Side-chain replacements in an antibody against a Moorella S4 domain protein

The target was an S4 domain protein from Moorella: MPHPAGKDQYRTGKQPARCLKGLIMPSKNVPITTPSIRLDQFLKWAGIAATGGQAKAMIAGGLVRVNGQTEKRRSHPIGPGDEVEVKGDSYKLTAAPVD

The starting antibody Fv, numbered sequentially along each chain, was: VH: EVQLVQSGAEVKKPGASVKVSCKASGYTFTLHAIYWVRQAPGQGLEWIGEINPSLGNPNFNEKFKSRATLTVDTSTSTAYLELSSLRSEDTAVYYCARPGPSPYWGQGTLVTVSS VL: DIQMTQSPSSLSASVGDRVTITCKASQNIDDLLAWFQQKPGKAPKGLIYSASSLQSGVPSRFSGSGSGTDFTLTISSLQPEDFATYYCQQDFDPPLTFGQGTKVEIK

This is the structural model for those sequences.
């Protein structure tokens, strides 16, 4: 049986948007103005946690991954190039423009 | 440059409502929470609540929860605080702020409530 | 609500002095404490977050320390531009609460 010629399209079995957990994870770029930031402060900075106490609970509870690995230390430093995953969303840290 | 620019001063009668705006620029509005804080004349700072623009679900200081509404308009990168049933003790400068390790505050909006 | 108590309420100091302001929380807040500076007619400005982390652009003469319930802001060599009111704020549990402020006056 001949196979169809042509390029594989995004519609072959998958939708282009986030349709299944873990298959397409759009990253949101989150610029920071320092060389690093504590993980708990990042969650508050990005609006993921309402308070530092909420951020602490999320991190201690194992709900946060950094570069694909669960991180339970709220003071763990992260910086530009790191990726944080929490609540099914992915956040890529970037460097903000400097003056 | 990051800026939070608030609407102008308001004078209100007791029982009225006020809506203060906070227009953000210089950063991605939906990626950062906005806090609202007030300061009565000669007094300290009091946290009203916060809103995450992408989630839209505010958290309030319980003191204000029955009278305060926090909203956002992502198309204009603007946050709003509405406070109803105003009393004279609501006279204060109202600030919006983006918290965190690089915080920015709006210039403040004086709301005066007098008979 | 978590009560934040600052001391002193005010102080006067000369340029070059070492200034220390304390803040006490009514319960353990770990290191989830911020310090702000406010000059007359201006919005507050962040100085310190997480008890001891210096905000970007803040001069190194400012430092913070403490954990649990007792916290300190130190200005190692007071400058003329440092006259202001200073506030601590807990970030542990809503409602987020501030200390009553410490006014620093320059002689």
């Amino acid at each position: 049986m001949p196979h169809p010629a042509g390029k594989d399209q995004y519609r072959t079995g998958k939708q282009p948007a986030r349709c299944l957990k873990g298959l397409i994870m759009p990253s949101k770029n989150v610029p920071i103005t320092t060389p690093s930031i504590r993980l708990d402060q990042f969650l508050k900075w990005a609006g993921i946690a309402a308070t530092g106490g909420q951020a602490k609970a999320m991190i201690a509870g194992g709900l946060v991954r950094v570069n694909g690995q669960t991180e339970k230390r709220r003071s763990h430093p992260i910086g530009p190039g790191d990726e944080v995953e929490v609540k099914g969303d992915s956040y890529k840290l970037t460097a903000a423009p400097v003056d | 440059e990051v800026q939070l620019v608030q609407s102008g001063a308001e004078v209100k009668k007791p029982g009225a409502s006020v809506k203060v705006s906070c227009k953000a620029s210089g950063y991605t509005f939906t990626l950062h929470a906005i806090y609202w804080v007030r300061q009565a004349p000669g007094q300290g700072l009091e946290w009203i609540g916060e809103i995450n623009p992408s989630l839209g679900n505010p958290n309030f200081n319980e003191k204000f929860k029955s009278r305060a509404t926090l909203t956002v308009d992502t198309s204009t990168s603007t946050a709003y605080l509405e406070l109803s049933s105003l009393r004279s003790e609501d006279t204060a400068v109202y600030y919006c702020a983006r918290p965190g390790p690089s915080p920015y505050w709006g210039q403040g909006t004086l709301v005066t409530v007098s008979s | 609500d978590i009560q934040m108590t600052q001391s002193p309420s005010s102080l006067s100091a000369s340029v070059g002095d070492r200034v220390t302001i304390t803040c006490k929380a009514s319960q353990n807040i770990d290191d989830l404490l911020a310090w702000f500076q406010q000059k007359p007619g201006k919005a507050p400005k962040g100085l310190i977050y997480s008890a001891s982390s210096l905000q970007s652009g803040v001069p190194s003469r400012f430092s913070g320390s403490g954990s649990g319930t007792d916290f300190t802001l130190t200005i190692s060599s007071l400058q003329p531009e440092d006259f202001a009111t200073y506030y601590c704020q807990q970030d542990f549990d809503p409602p987020l609460t501030f200390g009553q402020g410490t006014k620093v006056e320059i002689k």

Every structure and effect reported here came from a computed prediction of the interface, not from measurement.

The first replacement, L:Leu96→Thr, was predicted to be unfavorable for binding (L: and H: mark the antibody's light and heavy chains; target residues have no prefix). In CDR-L3, the leucine had rested against the target's Thr51. Threonine is shorter and more polar, so it may have covered that spot poorly, but the variant could not be placed reliably on the target. The starting design remained the parent, the best design so far.

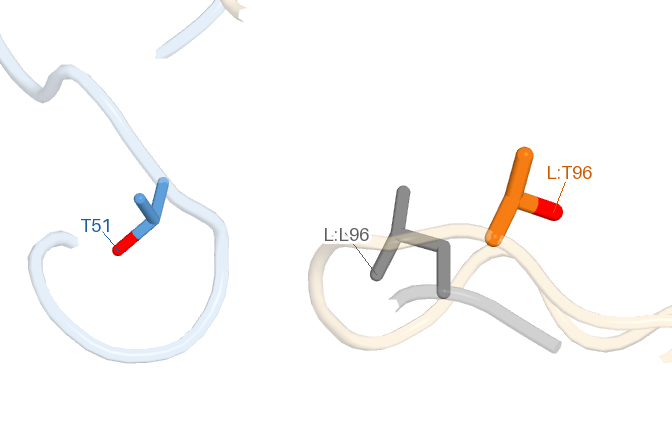
L:Leu96→Thr beside Thr51, with the old side chain in gray, the new one in orange and target residues in blue. These views use one predicted model apiece and draw its polar contacts as dashes; only those that persist from model to model count as bonds in the text.

In models of the complex, the H:His32→Asn variant bound far more favorably than the parent. This CDR-H1 histidine had packed against Trp45 and hydrogen-bonded to its backbone, whereas asparagine only grazed Trp45 and Ala46. The benefit may have come from the surrounding loops resettling. H:Ala33 gained a backbone-to-backbone hydrogen bond with Trp45, H:Pro99 met Trp45 as H:Arg98 and H:Ser102 let go, and H:Asn59 packed against Ala50 as H:Tyr35 lost its bond there. This variant became the parent.

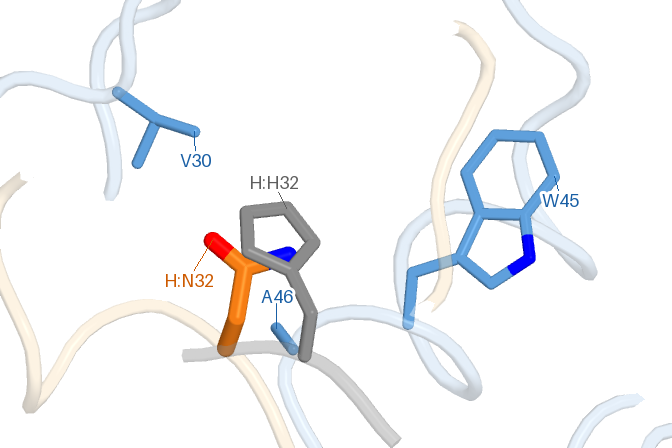
H:His32→Asn with the target's Val30, Trp45 and Ala46.

With L:Asp30→Met, the antibody was expected to bind far worse. The aspartate, in CDR-L1, had formed a salt bridge with Lys56, which uncharged methionine cannot do. That loss was a plausible cause, although the variant gave no dependable structure to inspect.

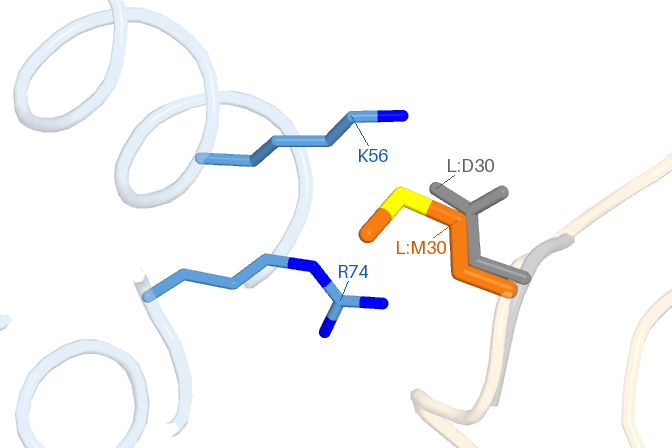
L:Asp30→Met laid onto the parent's pose, near the target's Lys56 and Arg74.

H:Asn52→His made predicted binding much weaker. From CDR-H2, the asparagine had lain against Gly47 and hydrogen-bonded to its backbone. The variant's binding position was uncertain, but a bulkier ring may have been unable to reproduce such a close approach to the target's main chain.

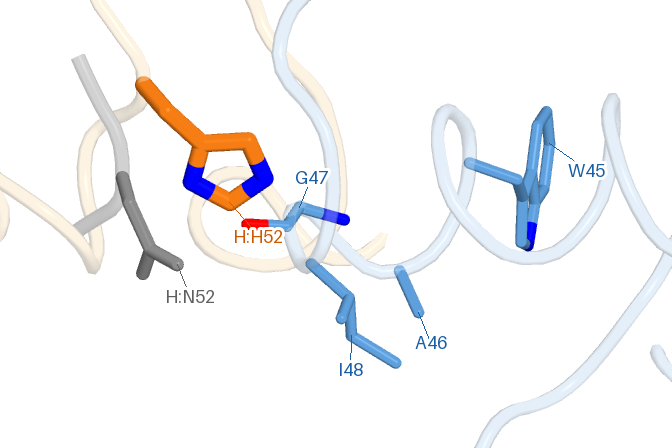
H:Asn52→His with the target's Trp45, Ala46, Gly47 and Ile48.

The H:Leu31→Ile variant had lower computed affinity than the parent. Leucine in this CDR-H1 position had touched Val30, and isoleucine reached both Val30 and Pro31. Across the interface, however, L:Phe92 lost its backbone hydrogen bond with Gly53. Branching closer to the backbone may have shifted the antibody enough to outweigh the local gain.

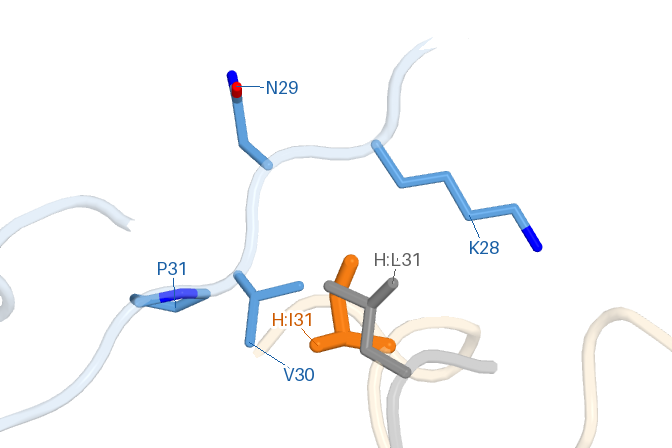
H:Leu31→Ile beside the target's strand from Lys28 to Pro31.

After H:Glu50→Ile, the antibody was predicted to bind about as before. The CDR-H2 glutamate had only skimmed Gly47 and Ala50. Isoleucine settled against Ala50, and H:Leu31 picked up a contact with Lys28. Apparently the charge was dispensable and the added packing brought no net benefit, so the parent kept its glutamate.

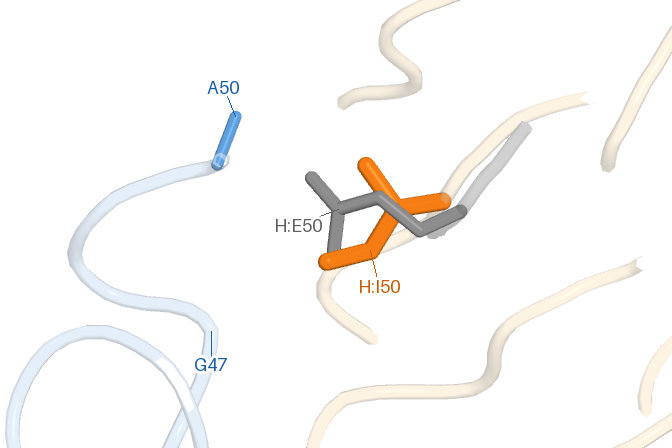
H:Glu50→Ile with the target's Gly47 and Ala50.

H:Asn52→Leu came out as unfavorable in the prediction. Leucine still lay against Gly47, but its nonpolar side chain could not make the hydrogen bond. Although H:Asn32 gained packing with Trp45, that tryptophan lost its backbone bond to H:Ala33 and its packing with H:Pro99 and L:Tyr49. Together with the histidine result, this suggested that asparagine's small amide helped hold the neighboring contacts in register.

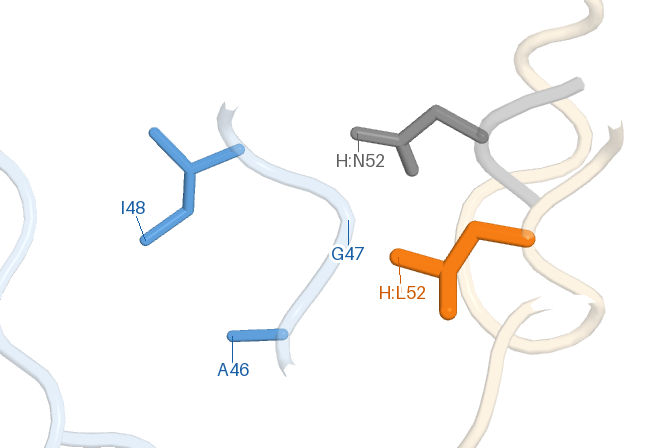
H:Asn52→Leu with the target's Ala46, Gly47 and Ile48.

When modelled with the target, a variant combining L:Asp30→Thr and L:Asp31→Asn bound far less favorably than the parent. These adjacent CDR-L1 acids had formed salt bridges, the first with Lys56 and the second with Arg38 and Arg74. Neutralizing both probably left that basic patch without partners. No trustworthy arrangement emerged, and this variant alone could not divide the blame.

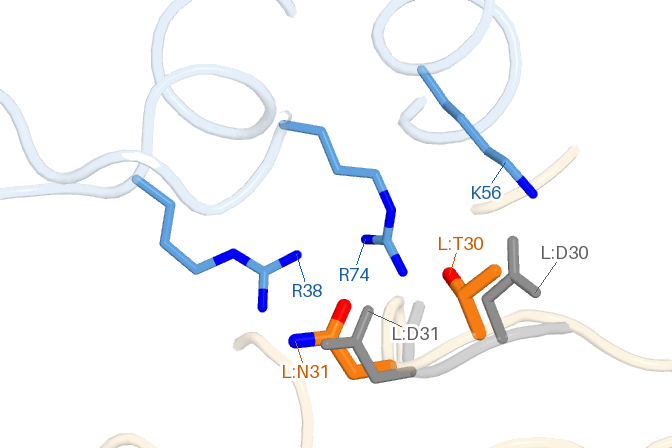
L:Asp30→Thr and L:Asp31→Asn laid onto the parent's pose, with the target's Arg38, Lys56 and Arg74.

With L:Asp31→His and L:Tyr49→Trp made together, the antibody was expected to bind far worse. The first removed the acid that paired with Arg38 and Arg74. The second enlarged a framework residue that had fitted against Gln41 and Trp45. Lost charge, crowding or both could have been responsible, and the new contacts were too uncertain to tell.

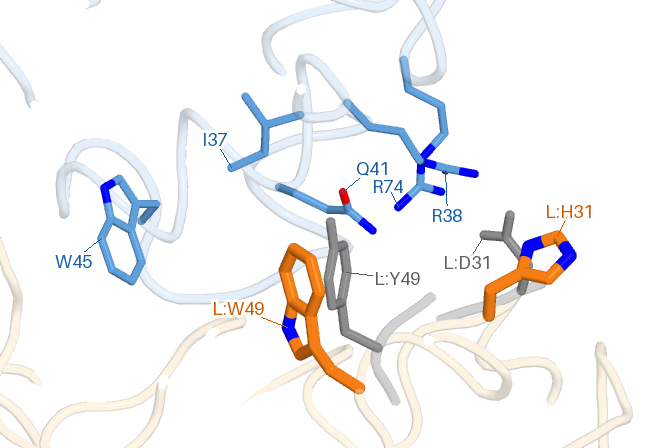
L:Asp31→His and L:Tyr49→Trp with the target's Ile37, Arg38, Gln41, Trp45 and Arg74.

L:Asp30→Thr on its own made computed binding much weaker. The salt bridge with Lys56 gave way to a glancing contact, and L:Phe92 lost its backbone hydrogen bonds to Thr51 and Gly53. This replacement was therefore damaging even with L:Asp31 intact, and a polar hydroxyl seemed no substitute for a negative charge.

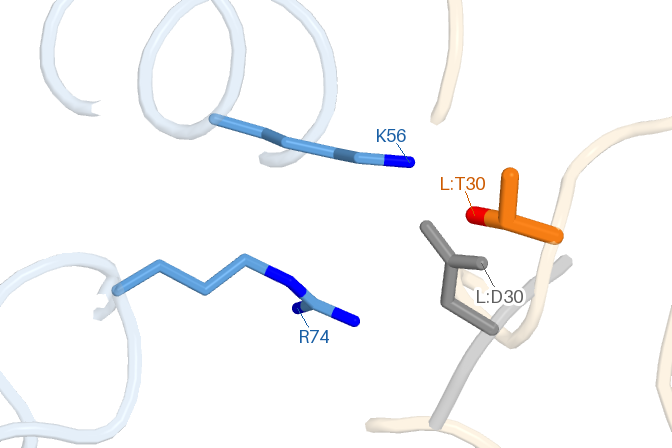
L:Asp30→Thr with the target's Lys56 and Arg74.

For the L:Ser50→Asn variant, predicted affinity was lower than the parent's. The CDR-L2 serine had packed against Arg38 and hydrogen-bonded to Gln41. Asparagine kept both interactions and added packing against Gln41, so the contacts did not explain the decline.

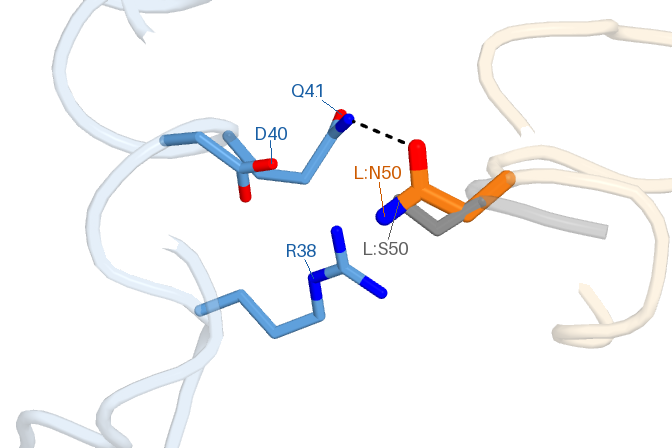
L:Ser50→Asn with the target's Arg38, Asp40 and Gln41.

After L:Asp30→Val, the antibody was predicted to bind much more loosely. Valine merely brushed Lys56 and Arg74, with no salt bridge. New hydrogen bonds elsewhere, from H:Asn32 to the Trp45 backbone and from H:Tyr104 to the target's Asp99, did not compensate. Methionine, threonine and valine differ in shape and polarity, so their shared lack of charge was the simplest explanation for their results.

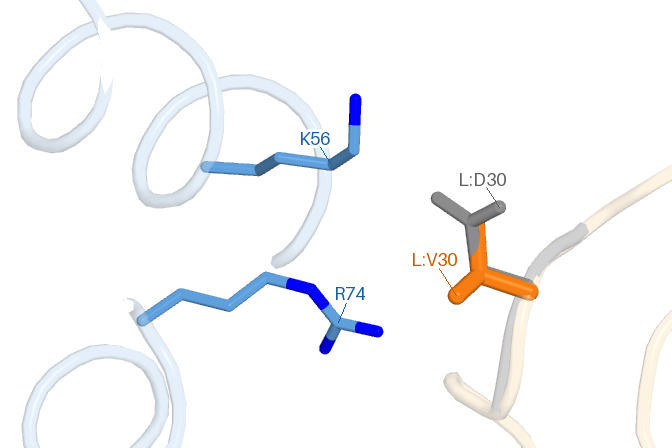
L:Asp30→Val with the target's Lys56 and Arg74.

Pairing H:Asn32→Asp with H:Tyr35→Arg was computed to be strongly unfavorable. Both CDR-H1 residues had made only faint contact, the asparagine with Trp45 and Ala46 and the tyrosine with Lys44. An acid beside nonpolar groups could be costly, as could an arginine near a lysine. Neither idea could be checked, because the replacements came together and the complex was poorly defined.

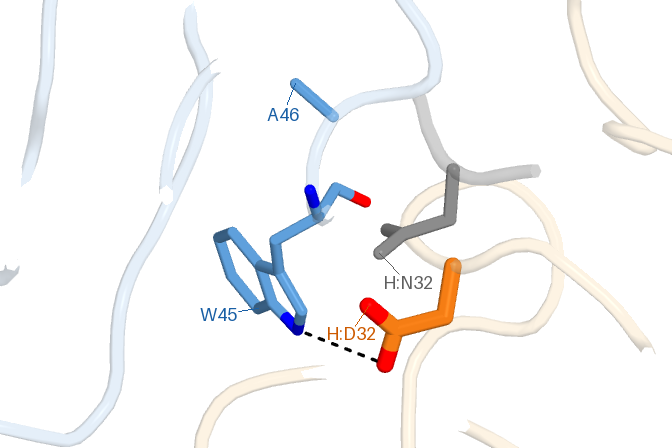
H:Asn32→Asp with the target's Trp45 and Ala46.

In the modelled complex, the L:Leu32→Tyr variant bound more favorably than the parent. Leucine at this CDR-L1 position had contacted only Gly52. Tyrosine packed against Asp40, Gly52, Lys56 and Arg74, and hydrogen-bonded to Asp40, Arg74 and the Gly52 backbone. Nearby, L:Phe92 gained packing with Gly53, while L:Asp91 lost a hydrogen bond to Gly52. A broad ring with a polar tip seemed well suited to a site offering both long side chains to lean on and charged groups to bond with. The tyrosine was carried forward.

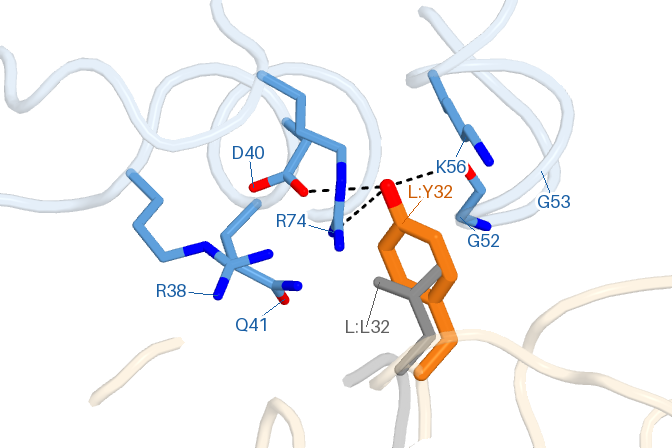
L:Leu32→Tyr among target residues including Asp40, Gly52, Lys56 and Arg74.

With both H:Asn32→His and L:Pro94→Lys, the antibody was expected to bind better. The first restored the original histidine, which now sat as lightly against Trp45 and Ala46 as the asparagine had. In CDR-L3, proline's packing against Thr51 became a marginal contact from lysine. These contacts did not account for the gain, and neither replacement could be credited alone. Both passed into the new parent.

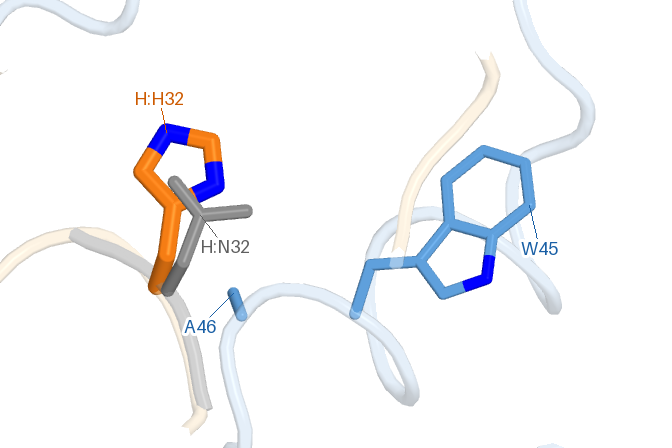
H:Asn32→His with the target's Trp45 and Ala46.

L:Ser50→Val made predicted binding stronger. In this parent, serine had offered a hydrogen bond to Gln41. Valine gave that up and packed against Arg38 and Gln41, and L:Asp31 no longer sat close to the like-charged Asp40. A compact nonpolar group may have suited the carbon stems of those target side chains better than the polar asparagine did, although the two were tried in different parents. Reduced repulsion may also have helped. The valine was kept.

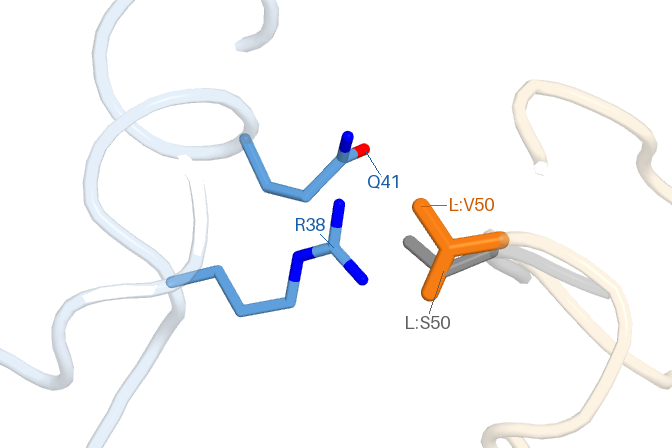
L:Ser50→Val with the target's Arg38 and Gln41.

That variant was the best overall, with far better predicted binding than the start. Because H:His32 had been restored, it differed only by L:Leu32→Tyr, L:Ser50→Val and L:Pro94→Lys.

The final sequence was: VH: EVQLVQSGAEVKKPGASVKVSCKASGYTFTLHAIYWVRQAPGQGLEWIGEINPSLGNPNFNEKFKSRATLTVDTSTSTAYLELSSLRSEDTAVYYCARPGPSPYWGQGTLVTVSS VL: DIQMTQSPSSLSASVGDRVTITCKASQNIDDYLAWFQQKPGKAPKGLIYVASSLQSGVPSRFSGSGSGTDFTLTISSLQPEDFATYYCQQDFDKPLTFGQGTKVEIK

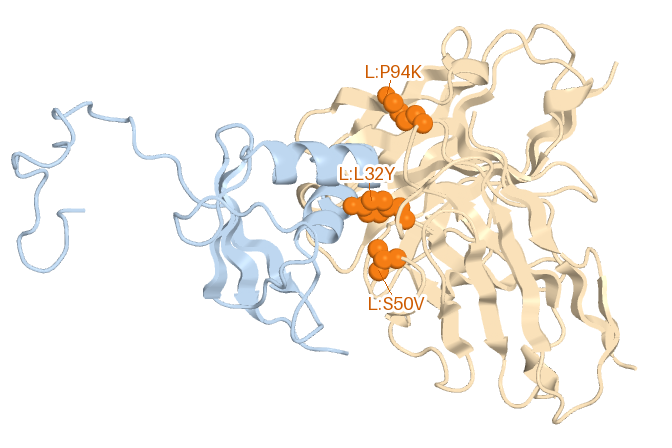
The whole final complex, with the target in pale blue, the antibody in pale orange and side chains that differ from the start as orange spheres.

Against this target, the predictions favored acids facing the basic patch. The clearest case was L:Asp30 opposite Lys56. L:Asp31 paired with Arg38 and Arg74, though it was never replaced alone, and the untested L:Asp91 paired with Lys44. Beside these acids, the predictions favored a hydrogen-bonding aromatic, L:Tyr32, reaching Asp40 and Arg74, and a small nonpolar residue, L:Val50, against Arg38 and Gln41.

On the heavy chain, they favored the small amide of H:Asn52 at the Gly47 backbone and H:Leu31 over isoleucine beside Val30. The best model held Trp45 with H:Pro99, H:Pro101, L:Tyr49 and the backbone of H:Ala33, while the choice between H:His32 and asparagine remained unsettled. The predictions argued against neutralizing L:Asp30, swapping H:Asn52 for histidine or leucine, shrinking L:Leu96 to threonine, putting asparagine in place of L:Ser50, or introducing H:Asp32 and H:Arg35 together. Extra contacts alone were a poor guide, especially when they came at the cost of a salt bridge.